# Mutating an antibody Fv against a DUF6968 protein

The binder covers a patch of helices and neighbouring loops on a DUF6968 domain-containing protein from Hyphomicrobiales. This surface mixes acidic and basic side chains with alanine, glycine and proline.

Target sequence: MVIATRVLKLRGDNAEIPIRIFAPVEAERSWECTFEIGWPQGVQRKRAAGADAVQALEFALRLIGTLLYSSDLHEAGRLMWDQPGRGYGFPVPNTIRDRLIGDDARLL

Starting antibody Fv: VH: QVQLVQSGAEVKKPGASVKVSCKASGYTLTDFFMHWVRQAPGQGLEWMGYIDPYNDKTKYNEKFKGKATMTSDTSASTAYMELSSLRSDDTAVYYCARLGDESARSFAYWGQGTTVTVSS VL: DIVMTQSPSTLSASVGDRVTITCKASQSLSKPPAWYQQKPGKAPKLLISDTSKLQSGVPSRFSGSGSGTEFTLTISSLQPDDFATYFCQQSSRGIFTFGQGTKLEIK

HC and LC mark the binder's heavy and light chains, each numbered sequentially rather than by an antibody scheme. All structures and outcomes here are computed, and none has been confirmed by experiment. Each design is made from, and compared with, the best one so far, called the working design.

## HC A104G

How does the HC A104G variant bind compared with the starting design?

It is predicted to bind far more weakly. HC A104, in CDR-H3, only grazes target A76, yet with glycine the binder cannot be placed reliably. So small a contact hardly explains the loss, and added loop flexibility may be the cause.

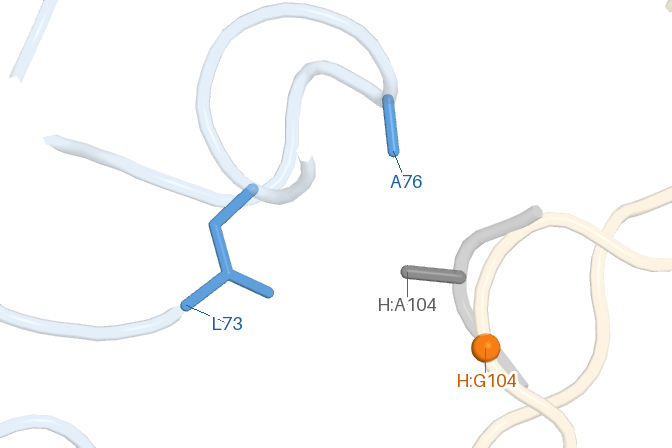
HC A104G is laid onto the earlier pose near target L73 and A76, with the old side chain gray, the new residue orange and the target's residues blue. Here and below, any dashes link polar atoms that lie close in one sampled model; the text counts only contacts that most of the models share.

## HC F33W/K57Q

How does HC F33W/K57Q affect the binder?

It probably outperforms the start, and becomes the working design. In CDR-H1, tryptophan lies against target A76 and G77 as phenylalanine does, perhaps covering these small residues more fully. In CDR-H2, glutamine brushes target G85, where lysine has no lasting contact, and HC N55 gains a hydrogen bond to the backbone of target P84. Neither mutation can be credited alone.

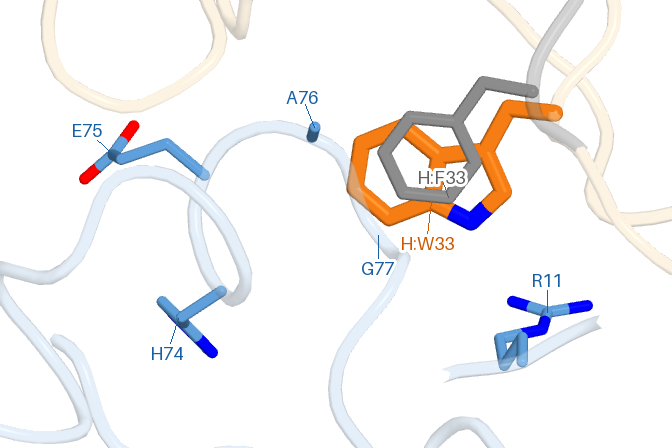
HC F33W is shown with target R11, H74, E75, A76 and G77.

## HC D31I

Could HC D31I boost binding?

No, predicted binding stays about level. Aspartate in CDR-H1 rests on target G12, while isoleucine reaches both R11 and G12. HC R105 also gains a hydrogen bond to the backbone of target S70. The extra contacts bring no clear benefit, so aspartate stays.

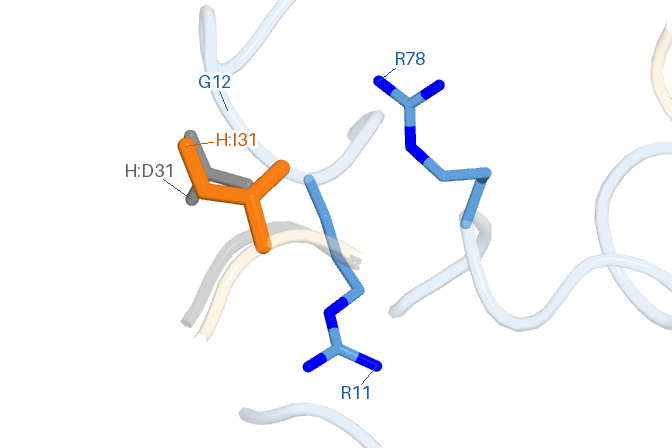
HC D31I is shown with target R11, G12 and R78.

## HC F32W

Which way does affinity move with HC F32W?

Predicted affinity stays roughly put. Either ring at this CDR-H1 position lies against target R78, and a new backbone hydrogen bond between HC D31 and that arginine makes no evident difference. Phenylalanine seems to offer enough surface and is kept.

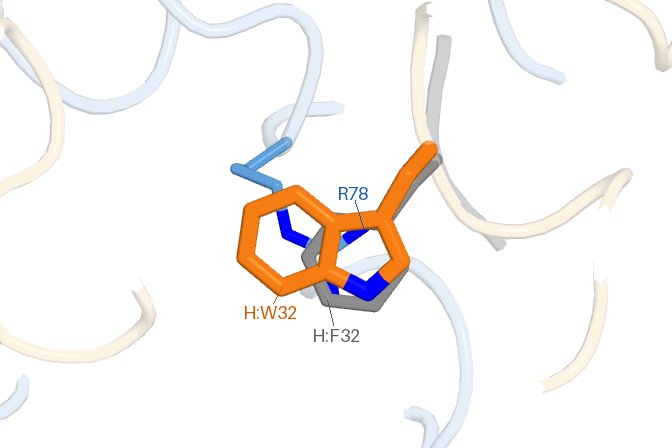
HC F32W is shown beside target R78.

## HC D52E

How does the HC D52E variant bind compared with the working design?

It is expected to bind much more weakly. HC D52, in CDR-H2, forms a salt bridge with target R11, whereas glutamate yields no dependable model of the complex. The charge is unchanged, which suggests that the longer side chain does not fit.

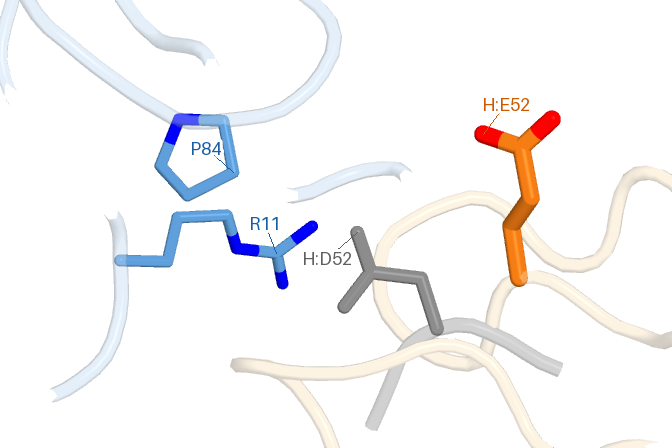
HC D52E is shown with target R11 and P84.

## HC W33S/A104D

What does HC W33S/A104D do to the binder?

It probably falls far short of the working design. Beforehand, HC W33 covers target A76 and G77, and HC A104 sits against target D72; afterwards, the binder's placement is uncertain. Removing a broad ring or putting an acid near another acid could each hurt, and this design cannot separate them.

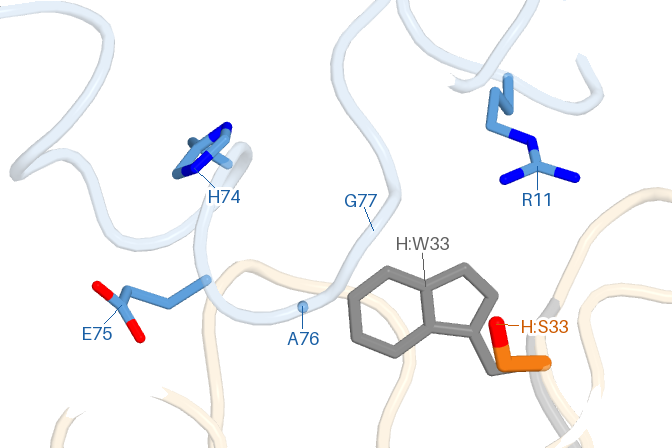
HC W33S is laid onto the earlier pose near target R11, H74, E75, A76 and G77.

## HC R105Y/LC R93H

Could HC R105Y/LC R93H strengthen binding?

No, it is predicted to reduce binding. In CDR-H3, tyrosine touches target D72 but gives up arginine's salt bridge to it. In CDR-L3, histidine loses a salt bridge to target D98 and contact with the like-charged R99, making a backbone hydrogen bond to target E75 instead. LC K31 gains a salt bridge to E75. The gains apparently fail to cover the losses, though neither mutation can be singled out.

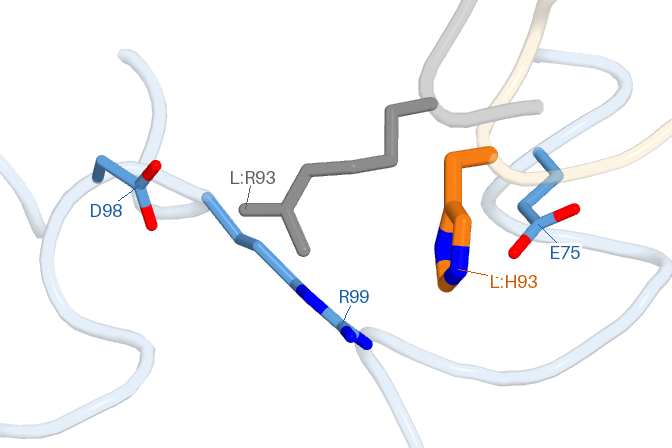
LC R93H is shown with target E75, D98 and R99.

## HC Y54L

In which direction does HC Y54L move affinity?

Predicted affinity moves sharply downward. Leucine in CDR-H2 still meets target P84, but HC N55 loses its hydrogen bond to that residue's backbone, and LC D50 ends up near the like-charged target D72. Aromatic rings stack well on proline, and leucine may be a poor substitute for that flat face.

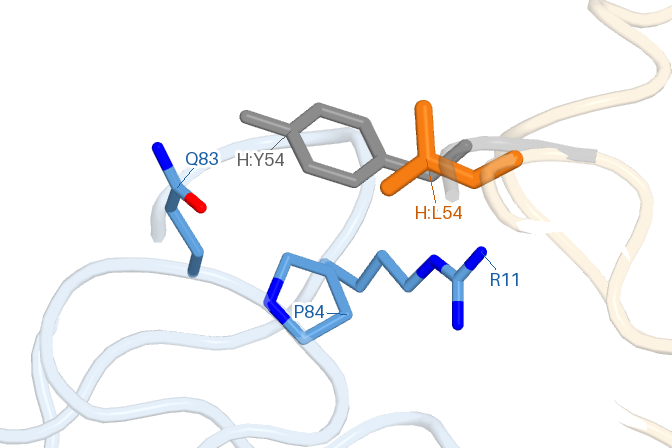
HC Y54L is shown with target R11, Q83 and P84.

## HC D52T

How well does the HC D52T variant bind?

It is predicted to bind far more weakly than the working design, with no trustworthy bound arrangement. Threonine is neutral and cannot reproduce the salt bridge to target R11. Together with the glutamate result, this suggests that both charge and shape matter here.

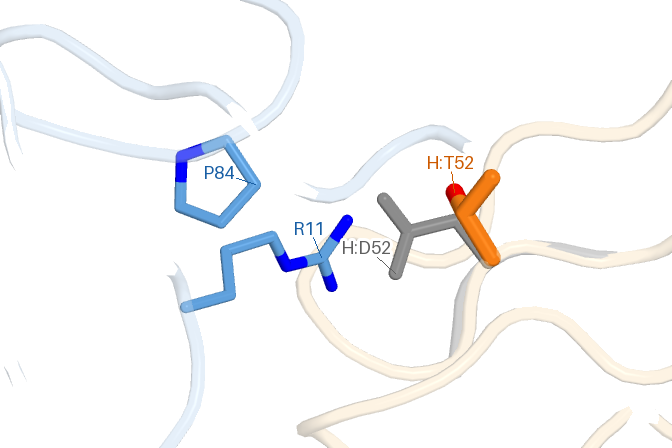
HC D52T is laid onto the earlier pose near target R11 and P84.

## HC A104D

How does HC A104D alone affect the binder?

It probably matches the working design, and is not carried forward. Alanine's contact with target D72 disappears and aspartate finds no stable partner, but LC K31 now presses against D72 and LC G94 gains a backbone hydrogen bond to target E75. This tolerance points to HC W33S as the likelier cause of the loss with HC W33S/A104D.

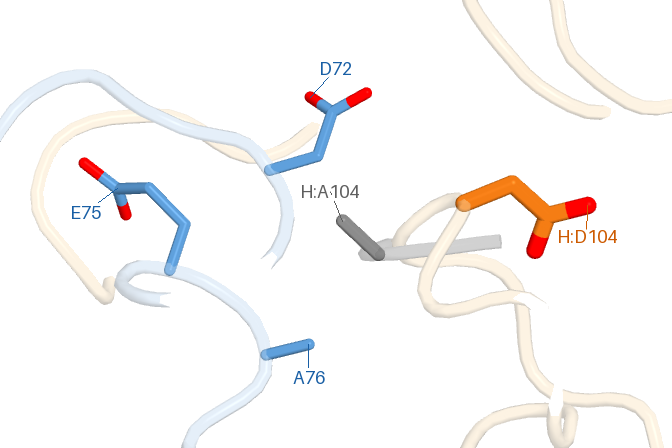
HC A104D is shown with target D72, E75 and A76.

## HC D101R

Could HC D101R boost binding?

Yes, it is predicted to, and this becomes the working design. Aspartate in CDR-H3 only skims target R78, whereas arginine forms a salt bridge with target D13. That pairing may outweigh both the nearby positive charge of R78 and the loss of the hydrogen bond from HC N55 to target P84.

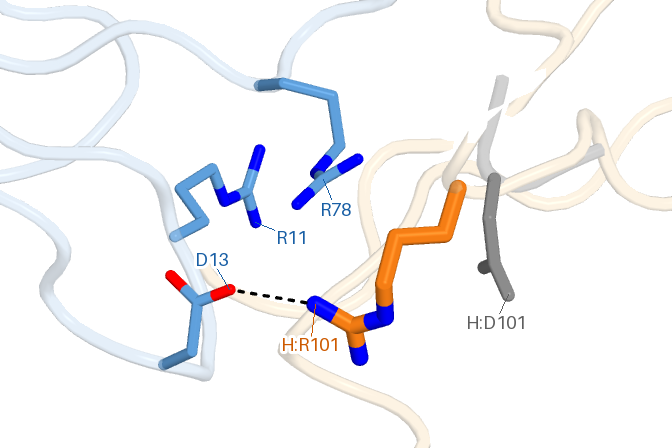
HC D101R is shown with target R11, D13 and R78.

## HC L99D

Where does affinity go with HC L99D?

Computed affinity drops steeply. Leucine in CDR-H3 nestles against target A76, while aspartate makes only glancing contact with A76 and R78. HC R101 gains a backbone hydrogen bond to target R78, but this apparently cannot offset putting a charge in place of a nonpolar contact.

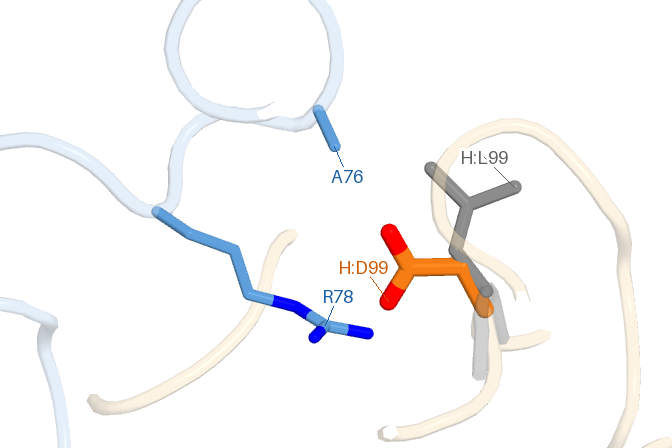
HC L99D is shown with target A76 and R78.

## HC Y54N

How does the HC Y54N variant bind compared with the working design?

Its modelled binding is much weaker. Tyrosine rests on target P84, whereas asparagine only brushes P84 and R11, and LC R93 loses its salt bridge to target D98. With both a nonpolar and a polar replacement faring badly, the ring itself seems important.

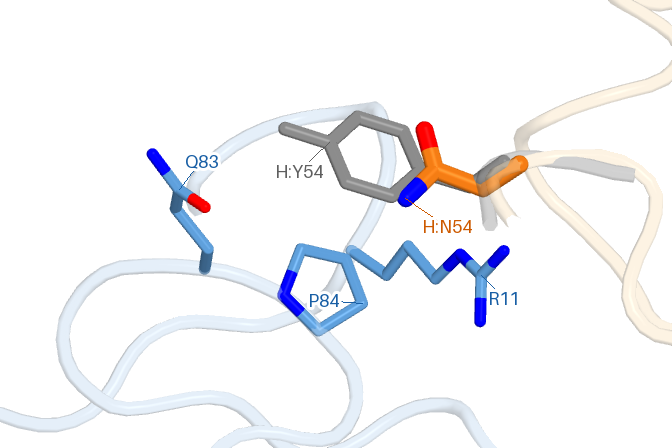
HC Y54N is shown with target R11, Q83 and P84.

## HC L99P

What effect does HC L99P have?

It probably underperforms the working design by a wide margin. Leucine contacts target A76, but with proline no convincing complex emerges. Proline may both remove that packing and distort the base of CDR-H3.

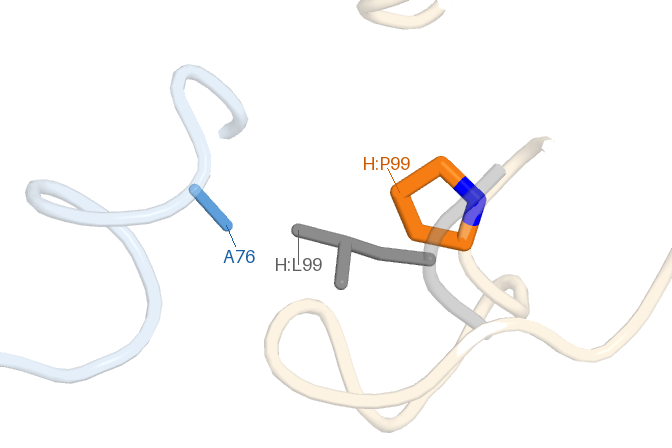
HC L99P is shown beside target A76.

## HC A104V

Could HC A104V tighten binding?

Yes, tighter binding is predicted, and the mutation joins the working design. Alanine's light touch on target D72 and A76 becomes firm packing with valine, and HC R101 gains a backbone hydrogen bond to target R78. Across the variants here, having a side chain may steady the loop, while a branched nonpolar one also fills the gap.

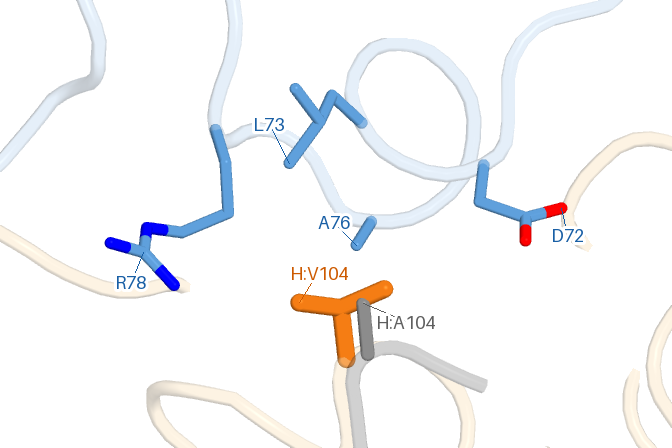
HC A104V is shown with target D72, L73, A76 and R78.

## HC D31N/D52P

Which way does affinity move with HC D31N/D52P?

It is predicted to move far downward. HC D31 ordinarily contacts target G12 and HC D52 pairs with target R11, but this design has no reliable placement. Earlier results at both positions make HC D52P the likelier cause, although neither mutation is tested alone.

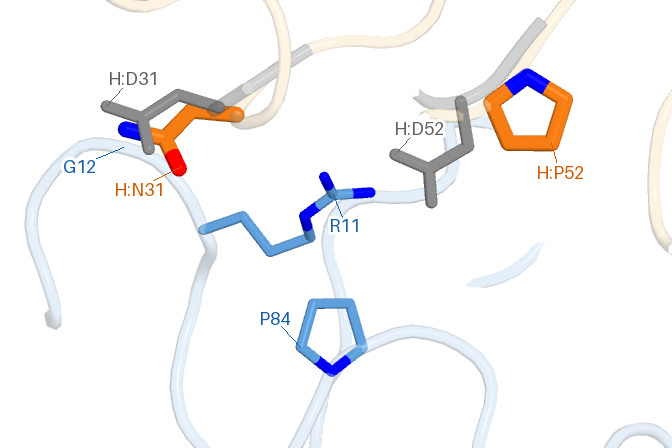
HC D31N/D52P is shown with target R11, G12 and P84.

## HC F32M

How well does the HC F32M variant bind?

It is expected to bind about as the working design does, so phenylalanine stays. Methionine lies against target R78 just as phenylalanine and tryptophan do, suggesting that a sizeable nonpolar side chain suffices, with or without a ring.

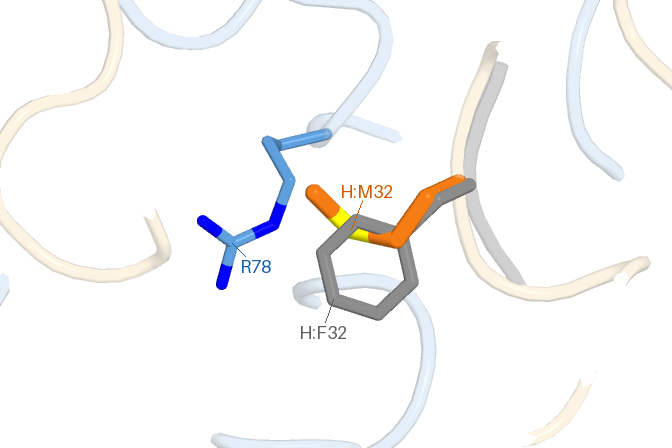
HC F32M is shown beside target R78.

## HC R105N

How does HC R105N affect the binder?

It probably performs on a par with the working design, and arginine is kept. A hydrogen bond to target D72 replaces arginine's packing and salt bridge there. A neutral polar partner seems sufficient, so losing this salt bridge is unlikely by itself to explain the HC R105Y/LC R93H result.

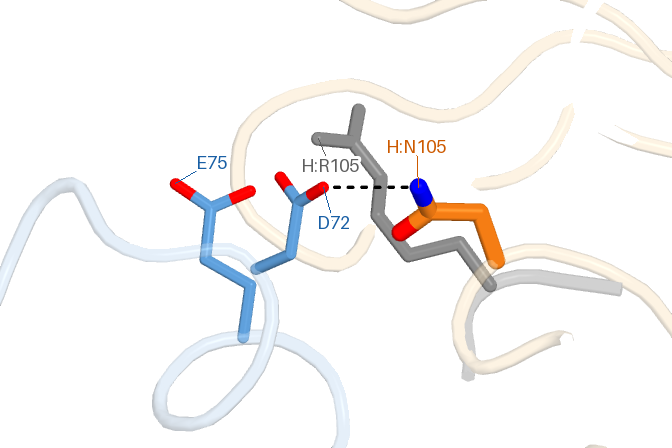
HC R105N is shown with target D72 and E75.

## The resulting design

The best design carries HC F33W/K57Q/D101R/A104V with an unchanged LC. It is predicted to bind far better than the start, and its interface is modelled with confidence.

Final sequence: VH: QVQLVQSGAEVKKPGASVKVSCKASGYTLTDFWMHWVRQAPGQGLEWMGYIDPYNDQTKYNEKFKGKATMTSDTSASTAYMELSSLRSDDTAVYYCARLGRESVRSFAYWGQGTTVTVSS VL: DIVMTQSPSTLSASVGDRVTITCKASQSLSKPPAWYQQKPGKAPKLLISDTSKLQSGVPSRFSGSGSGTEFTLTISSLQPDDFATYFCQQSSRGIFTFGQGTKLEIK

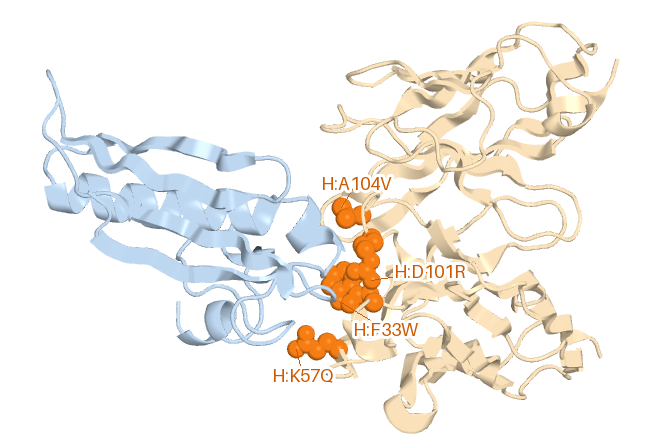
The whole final complex shows the target in pale blue and the binder in pale orange, with the side chains of HC F33W/K57Q/D101R/A104V as orange spheres.

## What this target wants

The predictions favor nonpolar cover around target A76: a large aromatic at HC 33, leucine at HC 99 and valine at HC 104. On the neighbouring loops, they favor aspartate at HC 52 to pair with target R11 and tyrosine at HC 54 against target P84.

Arginine is preferred to aspartate at HC 101, though the reason is unsettled, since the final model shows a backbone hydrogen bond to target R78 without the earlier salt bridge to D13. Target D72 pairs with HC R105 and LC K31, and target D98 with LC R93, but neither LC residue is tested alone.

There is latitude at HC 31 for isoleucine, at HC 32 for other large nonpolar residues and at HC 105 for asparagine. The predictions argue against replacing HC D52, even with glutamate, removing the ring at HC 54 or probably HC 33, placing aspartate or proline at HC 99, and putting glycine at HC 104.